# Changing a nanobody against an RCK N-terminal domain-containing protein

The target is an RCK N-terminal domain-containing protein from the Terrabacteria group.

Target sequence, possibly a single domain: MRNLTIILGCGRLGSSIANYSSQMGENVVVVDPNKASFEKLNDAFSGITIASDTTDIDELRDAGLDSAKEAVITTGDDNVNLFLAYVCCKIFEILYIYVRFDDPDKGLLIQGLPIKAIYPFQLSLDRFSLLRAGVEK

Starting nanobody, numbered sequentially along the chain: QVQLVESGGGLVQPGGSLRLSCAASRSIDNAIVVGWYRQAPGKERESVASHIIGSRPDYADSVKGRFTISRDNAKNTVYLQMNSLKPEDTAVYYCTTFDYKSLDLSWGQGTQVTVSS

Co-folded model of the target and the binder:
């Protein structure tokens, strides 16, 4: 098991996590089928980018998923992310798994598994509600 | 698109047993995971049992040792054997499948299980 963080999906959240992880000195691989999404990585990013299908298990293995310590799953498709979460957990047995779900109800489908979900739209909605109610600035 | 129909629910006394069946309208050979979920009145839906191909089944702590998930791909059916039933098992039970080729998540309509004297 290497000290490798693999990031699956290089949208705004995935690229932000990749930049942060690289800045913290982690060995980072970022996978996205669209080469243009790597433009979101800053000039200081020191990891590896791979233009590849995030749903192809053999390509994921070649990207290092079979030896990664940490997987961060941040594609724009909840069902792709659910598939990848199961693959990382049960096939590759990755120690630290983080998954984005836009629909927080998808968290039910990983209940009881060692997978941590991030709900970016629910977090934003919660913040909007607090601001609108005058509870916070 | 796969349609799932649950059956085998009903009224049972505490300590009794039921076997739930979930019939799929198409082959489940590509279902990477099958699962059972339940929802009691006024509560959120919760995981009961799931089985990802190639691994051991996972169970909620409240049902471990009493419930067993299984599947028969030849019959396109997922099962939940429920033994030693308790009043707190009363809920609508839903089955799920997740197909790895189509990435389709399918839910059944549910079957009522009522555990009462």
């Amino acid at each position: 098991m290497r000290n490798l963080t693999i990031i699956l999906g290089c949208g705004r959240l995935g690229s932000s996590i990749a930049n942060y992880s690289s800045q913290m000195g982690e060995n980072v691989v970022v996978v996205d089928p669209n080469k243009a999404s790597f433009e979101k990585l800053n000039d200081a990013f020191s990891g590896i980018t791979i233009a590849s299908d995030t749903t192809d298990i053999d390509e994921l293995r070649d990207a290092g998923l079979d030896s990664a310590k940490e997987a961060v799953i941040t594609t724009g498709d909840d069902n792709v992310n659910l598939f990848l979460a199961y693959v990382c957990c049960k096939i590759f047995e990755i120690l630290y798994i983080y998954v984005r779900f836009d629909d927080p109800d998808k968290g039910l489908l990983i209940q009881g598994l060692p997978i941590k979900a991030i709900y970016p739209f629910q977090l934003s909605l919660d913040r909007f509600s607090l601001l609108r109610a005058g509870v916070e600035k | 698109q796969v349609q799932l129909v649950e059956s085998g629910g009903g009224l049972v006394q505490p300590g009794g047993s039921l076997r739930l069946s979930c019939a799929a309208s198409r082959s489940i050979d590509n279902a990477i995971v099958v699962g059972w979920y339940r929802q009691a009145p006024g509560k959120e839906r919760e995981s009961v049992a799931s089985h990802i191909i190639g691994s051991r089944p996972d169970y909620a702590d409240s049902v471990k040792g009493r419930f067993t998930i299984s599947r028969d791909n030849a019959k396109n059916t997922v099962y939940l054997q429920m033994n030693s039933l308790k009043p707190e098992d009363t809920a609508v039970y839903y089955c799920t499948t997740f197909d790895y080729k189509s990435l389709d998540l399918s839910w059944g309509q549910g079957t009522q299980v009522t555990v009462s004297s």

All structures here are computer-generated, and all effects on binding are predicted from them rather than measured.

## Trial 1: p.Ser55Gln + p.Phe98Val

What happens with glutamine at 55 in CDR2 and valine at 98 in CDR3? The modelled interface deteriorates sharply, leaving no reliable pose. Binder Ser55 only grazes target Lys90, whereas Phe98 rests against target Asn79, Leu82, Phe83 and Tyr86. Losing that coverage is the likelier cause, though the changes are not separated.

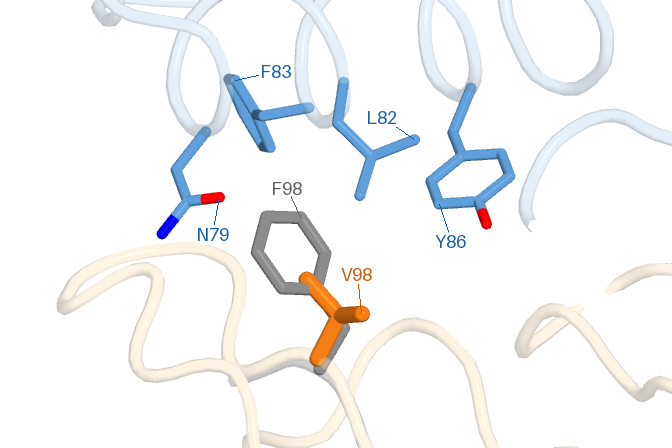
The p.Phe98Val variant is laid onto the earlier pose near target Phe83 and Tyr86, with the old side chain gray, the new one orange and target residues blue. The close-ups each come from a single predicted structure, whose polar contacts are dashed; some don't hold up in repeat predictions, and the text doesn't count them.

## Trial 2: p.Phe98Thr + p.Leu103His

Can CDR3 take threonine at 98 and histidine at 103? The calculation strongly disfavors the pair and cannot place it confidently. Binder Leu103 touches target Val80 and shares target Phe83 with Phe98. Either polar replacement may suit this greasy patch poorly.

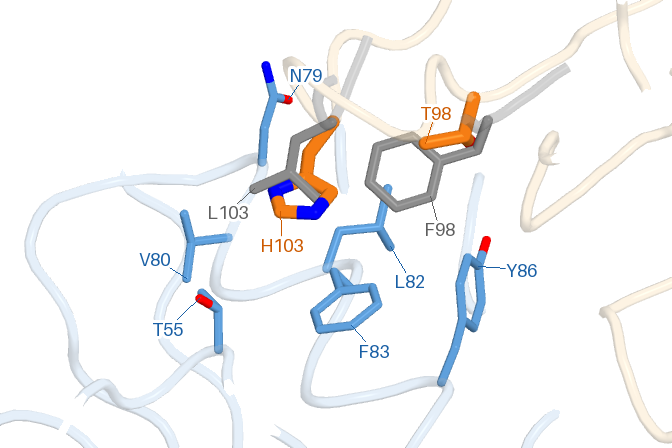
The changes p.Phe98Thr + p.Leu103His appear beside target Val80, Phe83 and Tyr86.

## Trial 3: p.Val33Trp

How does tryptophan fare at 33 in CDR1? It ranks far worse. Binder Val33 sits against target Tyr86, where a double ring may not fit, although there is no dependable pose to confirm crowding.

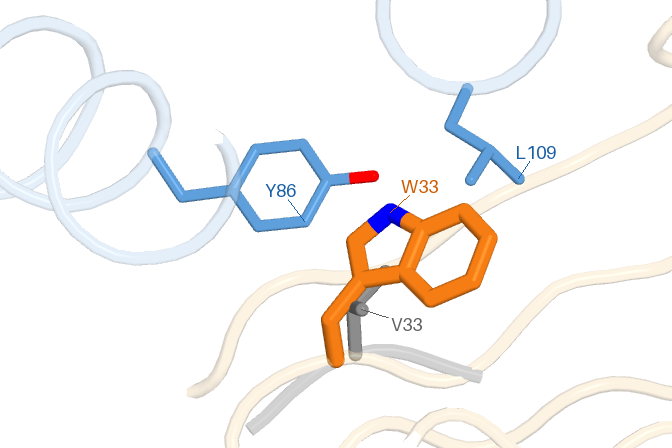
Target Tyr86 and Leu109 are drawn with p.Val33Trp.

## Trial 4: p.Leu103Pro

What does proline do at 103? The predicted effect is strongly negative. Binder Leu103 packs against target Val80 and Phe83 and hydrogen-bonds to Asn79 through its backbone, while proline merely brushes Asn79. Its short ring, which restricts the backbone and removes the amide hydrogen, plausibly explains both losses.

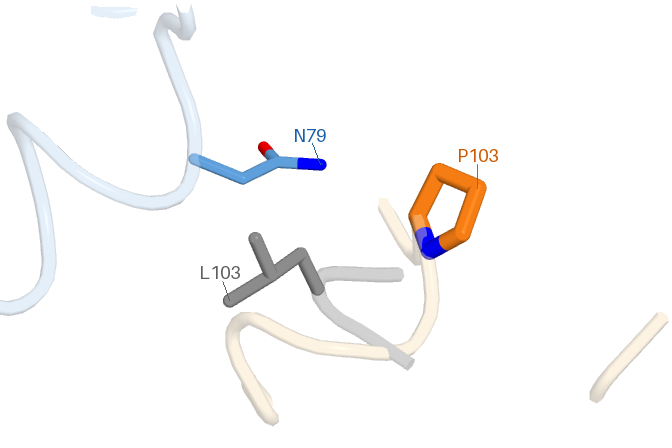
For p.Leu103Pro, the old binder is laid onto the new pose beside target Asn79.

## Trial 5: p.Leu103Gln

And glutamine at the same position? By the model, this nanobody is much less likely to bind, and its placement is uncertain. Glutamine has an ordinary backbone, suggesting that hydrophobic contact with target Val80 and Phe83 matters in itself.

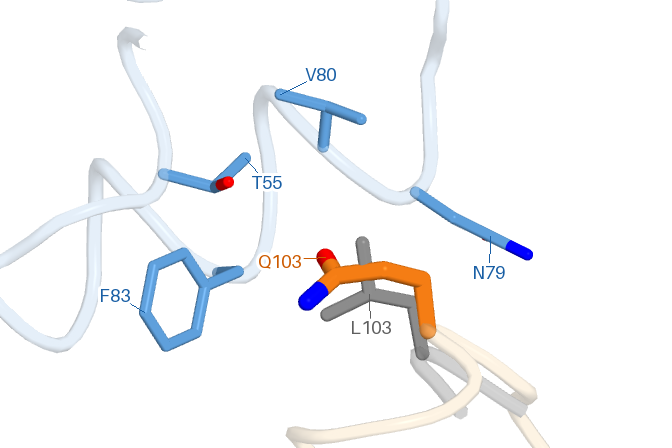
The p.Leu103Gln change is shown with target Asn79, Val80 and Phe83.

## Trial 6: p.Leu105Lys

Does lysine suit position 105 in CDR3? It is heavily disfavored by the calculation, and no convincing pose emerges. Binder Leu105 lies against target Lys106 and Leu109, so the change probably sacrifices packing while bringing positive charges together.

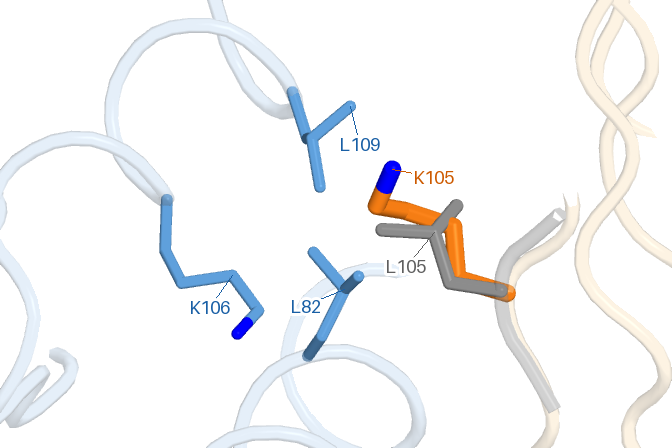
Target Leu82, Lys106 and Leu109 accompany p.Leu105Lys.

## Trial 7: p.Asp58Leu + p.Leu105Ser

What about leucine at 58 in CDR2 with serine at 105? The modelled interface deteriorates. Binder position 58 trades a salt bridge to target Lys90 for contact with Gly112. Binder Ser105 hydrogen-bonds to target Asn79 and Lys106 but gives up leucine's packing. New contacts elsewhere, including a salt bridge from binder Arg45 to target Asp105, apparently do not compensate.

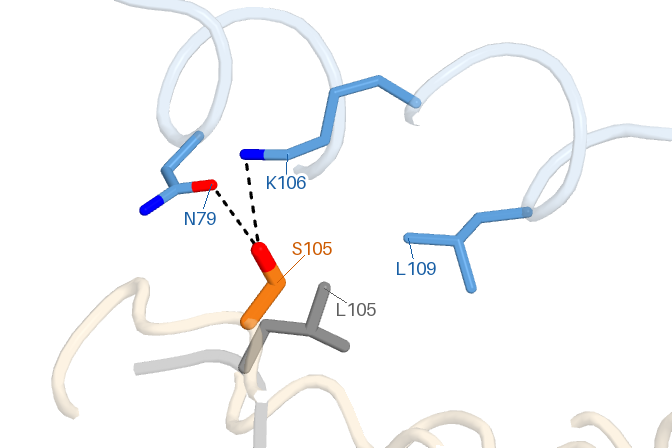
The view shows p.Leu105Ser with target Asn79, Lys106 and Leu109.

## Trial 8: p.Leu103Ile + p.Leu105Val

Can isoleucine and valine stand in for these leucines? The pair ranks far worse. Binder Ile103 keeps leucine's contacts, but Val105 holds only target Leu109 and loses Lys106. Binder Ile32 also leaves target Phe83. Both replacements branch close to the backbone, so shape may matter alongside hydrophobicity.

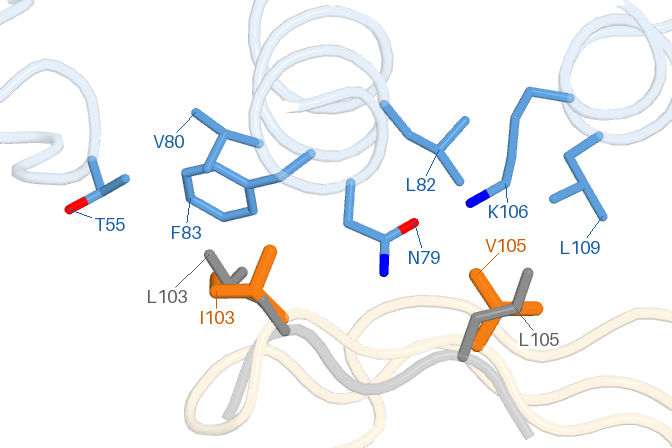
Target Val80, Phe83, Lys106 and Leu109 appear with p.Leu103Ile + p.Leu105Val.

## Trial 9: p.Ile32Arg + p.Phe98Gln

How do arginine at 32 in CDR1 and glutamine at 98 perform? Binding becomes much less likely, by the model, which finds no trustworthy arrangement. Both original residues touch target Phe83, whose ring is probably a poor partner for these polar replacements.

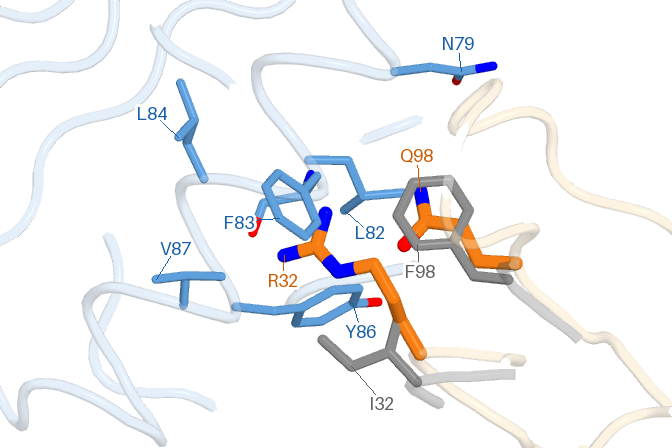
The p.Ile32Arg + p.Phe98Gln variant is laid onto the earlier pose near target Phe83, Tyr86 and Val87.

## Trial 10: p.Phe98Ile + p.Leu105Glu

What follows from isoleucine at 98 and glutamate at 105? The predicted effect is large and negative, with the pose unresolved. A charge beside target Leu109 could be costly, as could a poor fit against target Leu82 and Phe83.

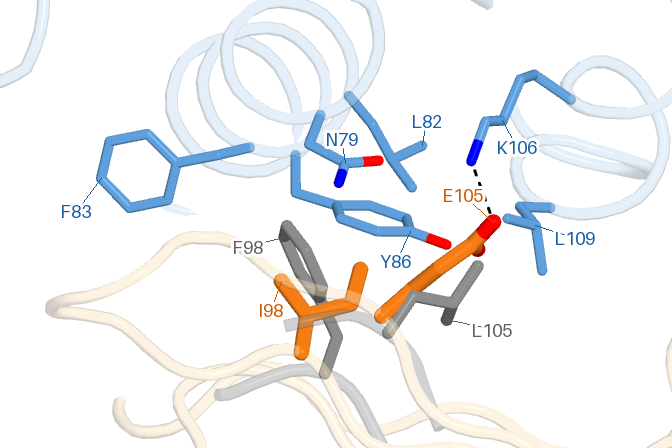
The changes p.Phe98Ile + p.Leu105Glu are drawn with target Leu82, Phe83, Lys106 and Leu109.

## Trial 11: p.Ile52Glu

Is glutamate a match for position 52 in CDR2? The calculation disfavors it. Binder Glu52 keeps contact with target Tyr86 and Lys90 and forms a salt bridge to that lysine, but binder Asp58 loses its own. Binder Ile32 and Tyr100 also leave target Phe83, so one bridge seems to replace another at a cost in packing.

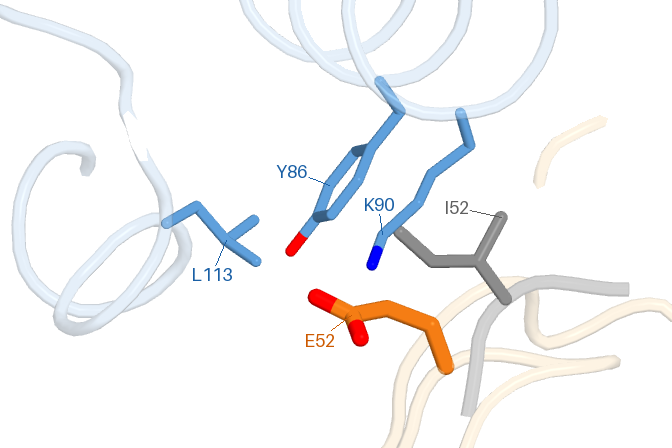
Target Tyr86, Lys90 and Leu113 are shown around p.Ile52Glu.

## Trial 12: p.Leu103Met

What does methionine do at 103? The modelled interface improves, and this variant replaces the starting design as the baseline. Binder Met103 keeps the backbone hydrogen bond to target Asn79 and the packing against Val80 and Phe83, while also reaching Thr55. Its longer, flexible, nonpolar chain probably fills the site more fully. Binder Ser55 also settles against target Lys90.

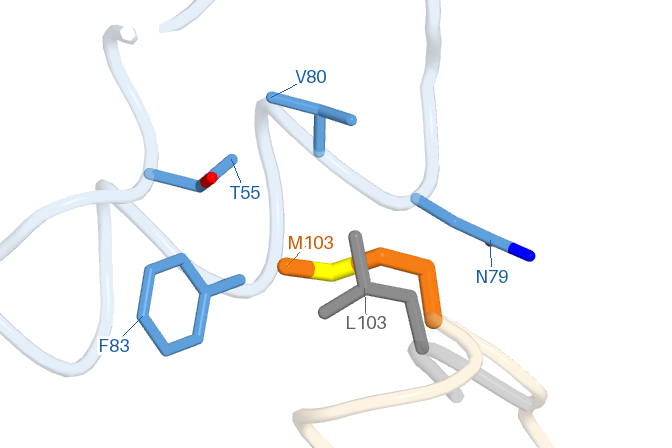
The p.Leu103Met change appears with target Thr55, Asn79, Val80 and Phe83.

## Trial 13: p.Ile32Leu + p.Phe98Leu

Can leucine serve at both 32 and 98? The pair ranks better and joins Met103 in the baseline. Binder Leu32 touches target Tyr86 as well as Phe83. Relative to the previous baseline, position 98 keeps target Leu82 and Phe83 and trades Asn79 for Tyr86, while binder Leu105 gains target Leu82. Neither change can be credited alone, but 98 evidently need not be aromatic.

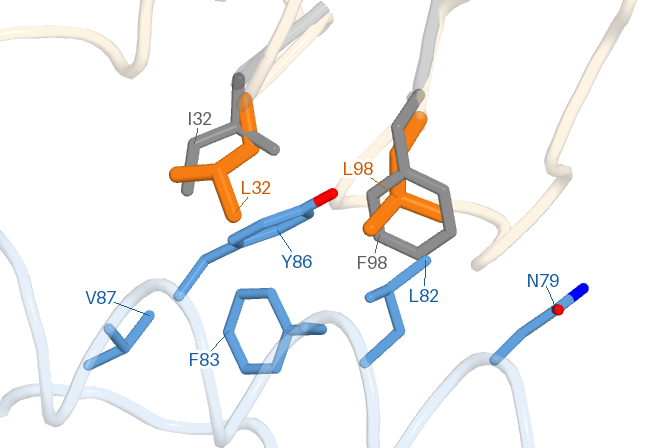
Target Leu82, Phe83, Tyr86 and Val87 accompany p.Ile32Leu + p.Phe98Leu.

## Trial 14: p.Ser55Glu + p.Leu98Asn

What about glutamate at 55 with asparagine at 98? The calculation strongly disfavors them and yields no reliable complex. Glutamate might attract target Lys90, which binder Ser55 touches, so suspicion falls more on asparagine. It is close to leucine in size but polar, and would face target Leu82, Phe83 and Tyr86.

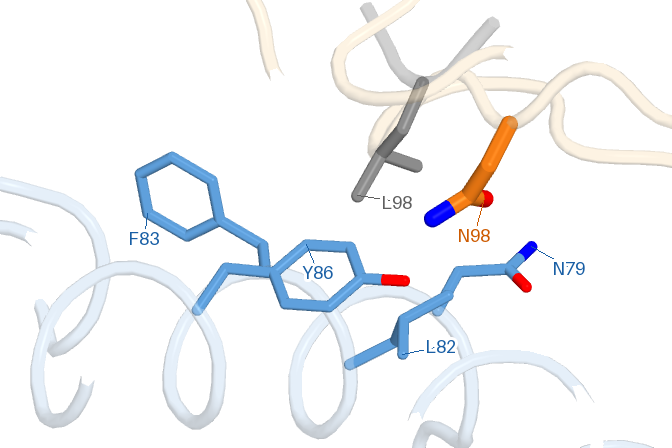
The view shows p.Leu98Asn with target Leu82, Phe83 and Tyr86.

## Trial 15: p.Ile52Val

How does valine fare at 52? The predicted effect is positive, and Val52 enters the baseline. Though one carbon smaller than isoleucine, it touches the same target residues, Tyr86 and Lys90. The contacts do not explain the gain.

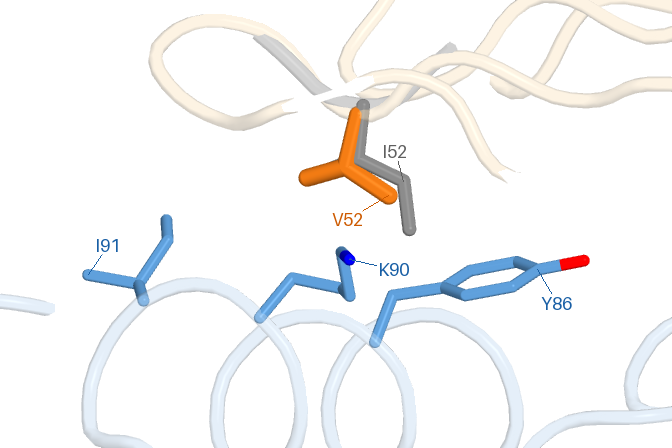
Target Tyr86, Lys90 and Ile91 are drawn with p.Ile52Val.

## Trial 16: p.Leu105Gly

What happens with glycine at 105? The modelled interface deteriorates badly. Packing against target Leu82, Lys106 and Leu109 gives way to a faint touch on Asn79, and binder Leu98 loses target Tyr86. Removing the side chain probably leaves a gap and loosens the loop.

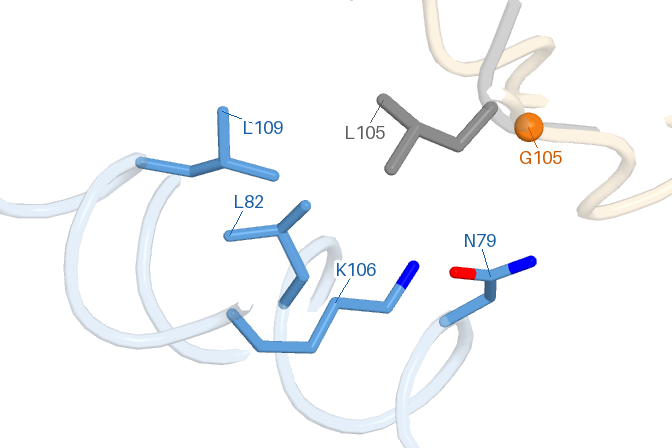
The p.Leu105Gly change is shown with target Leu82, Lys106 and Leu109.

## Trial 17: p.Tyr100Arg

Can arginine replace tyrosine at 100 in CDR3? The predicted effect is roughly neutral, so the baseline keeps Tyr100. Both side chains lie against target Phe83, perhaps because arginine can offer its hydrocarbon stem while keeping its charge in water.

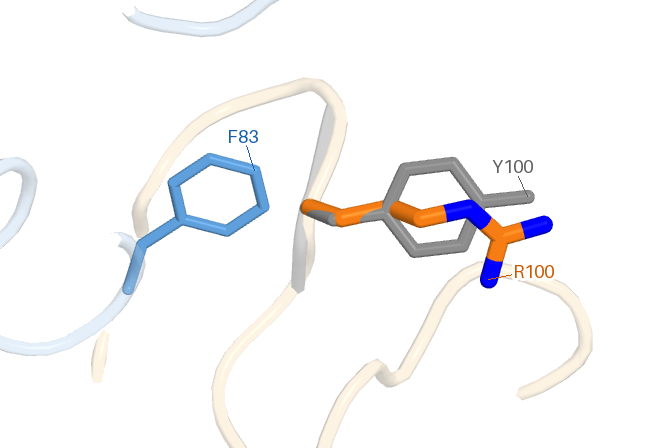
Target Phe83 appears beside p.Tyr100Arg.

## The resulting design

The best design carries p.Ile32Leu + p.Ile52Val + p.Phe98Leu + p.Leu103Met. It ranks far better than the start, with a confidently predicted interface.

Final sequence: QVQLVESGGGLVQPGGSLRLSCAASRSIDNALVVGWYRQAPGKERESVASHVIGSRPDYADSVKGRFTISRDNAKNTVYLQMNSLKPEDTAVYYCTTLDYKSMDLSWGQGTQVTVSS

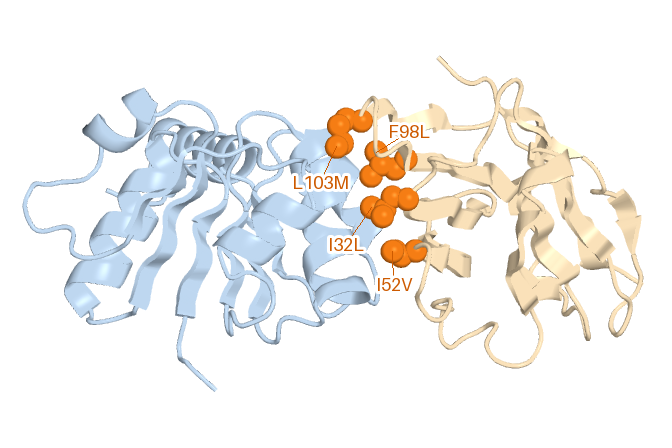
The whole complex shows the target in pale blue, the binder in pale orange and side chains that differ from the start as orange spheres.

## What this target wants from a binder

The predictions favor well-fitted hydrophobic side chains against the target's helices, especially from CDR3. Binder Leu98 covers target Leu82, Phe83 and Tyr86. Binder Met103 spans target Thr55, Val80 and Phe83, with a backbone hydrogen bond to Asn79. At 105, leucine meets target Leu82, Lys106 and Leu109, and every variant replacing it ranks worse.

Around this core, the calculation favors modest aliphatic residues, binder Leu32, Val33 and Val52, beside target Tyr86, and retains the salt bridge from binder Asp58 to target Lys90. Position 100 accepts tyrosine or arginine. The binder's framework adds Tyr37 and Trp107 against target Leu108 and Leu109, though neither is tested.

The predictions argue against polar residues at 98, 103 and 105, proline at 103, glycine at 105, tryptophan at 33 and glutamate at 52. Valine and isoleucine at the three core positions also look unfavorable, though this evidence, like all of that for 98, comes from paired changes. In these models, new hydrogen bonds and salt bridges do not make up for lost hydrophobic packing.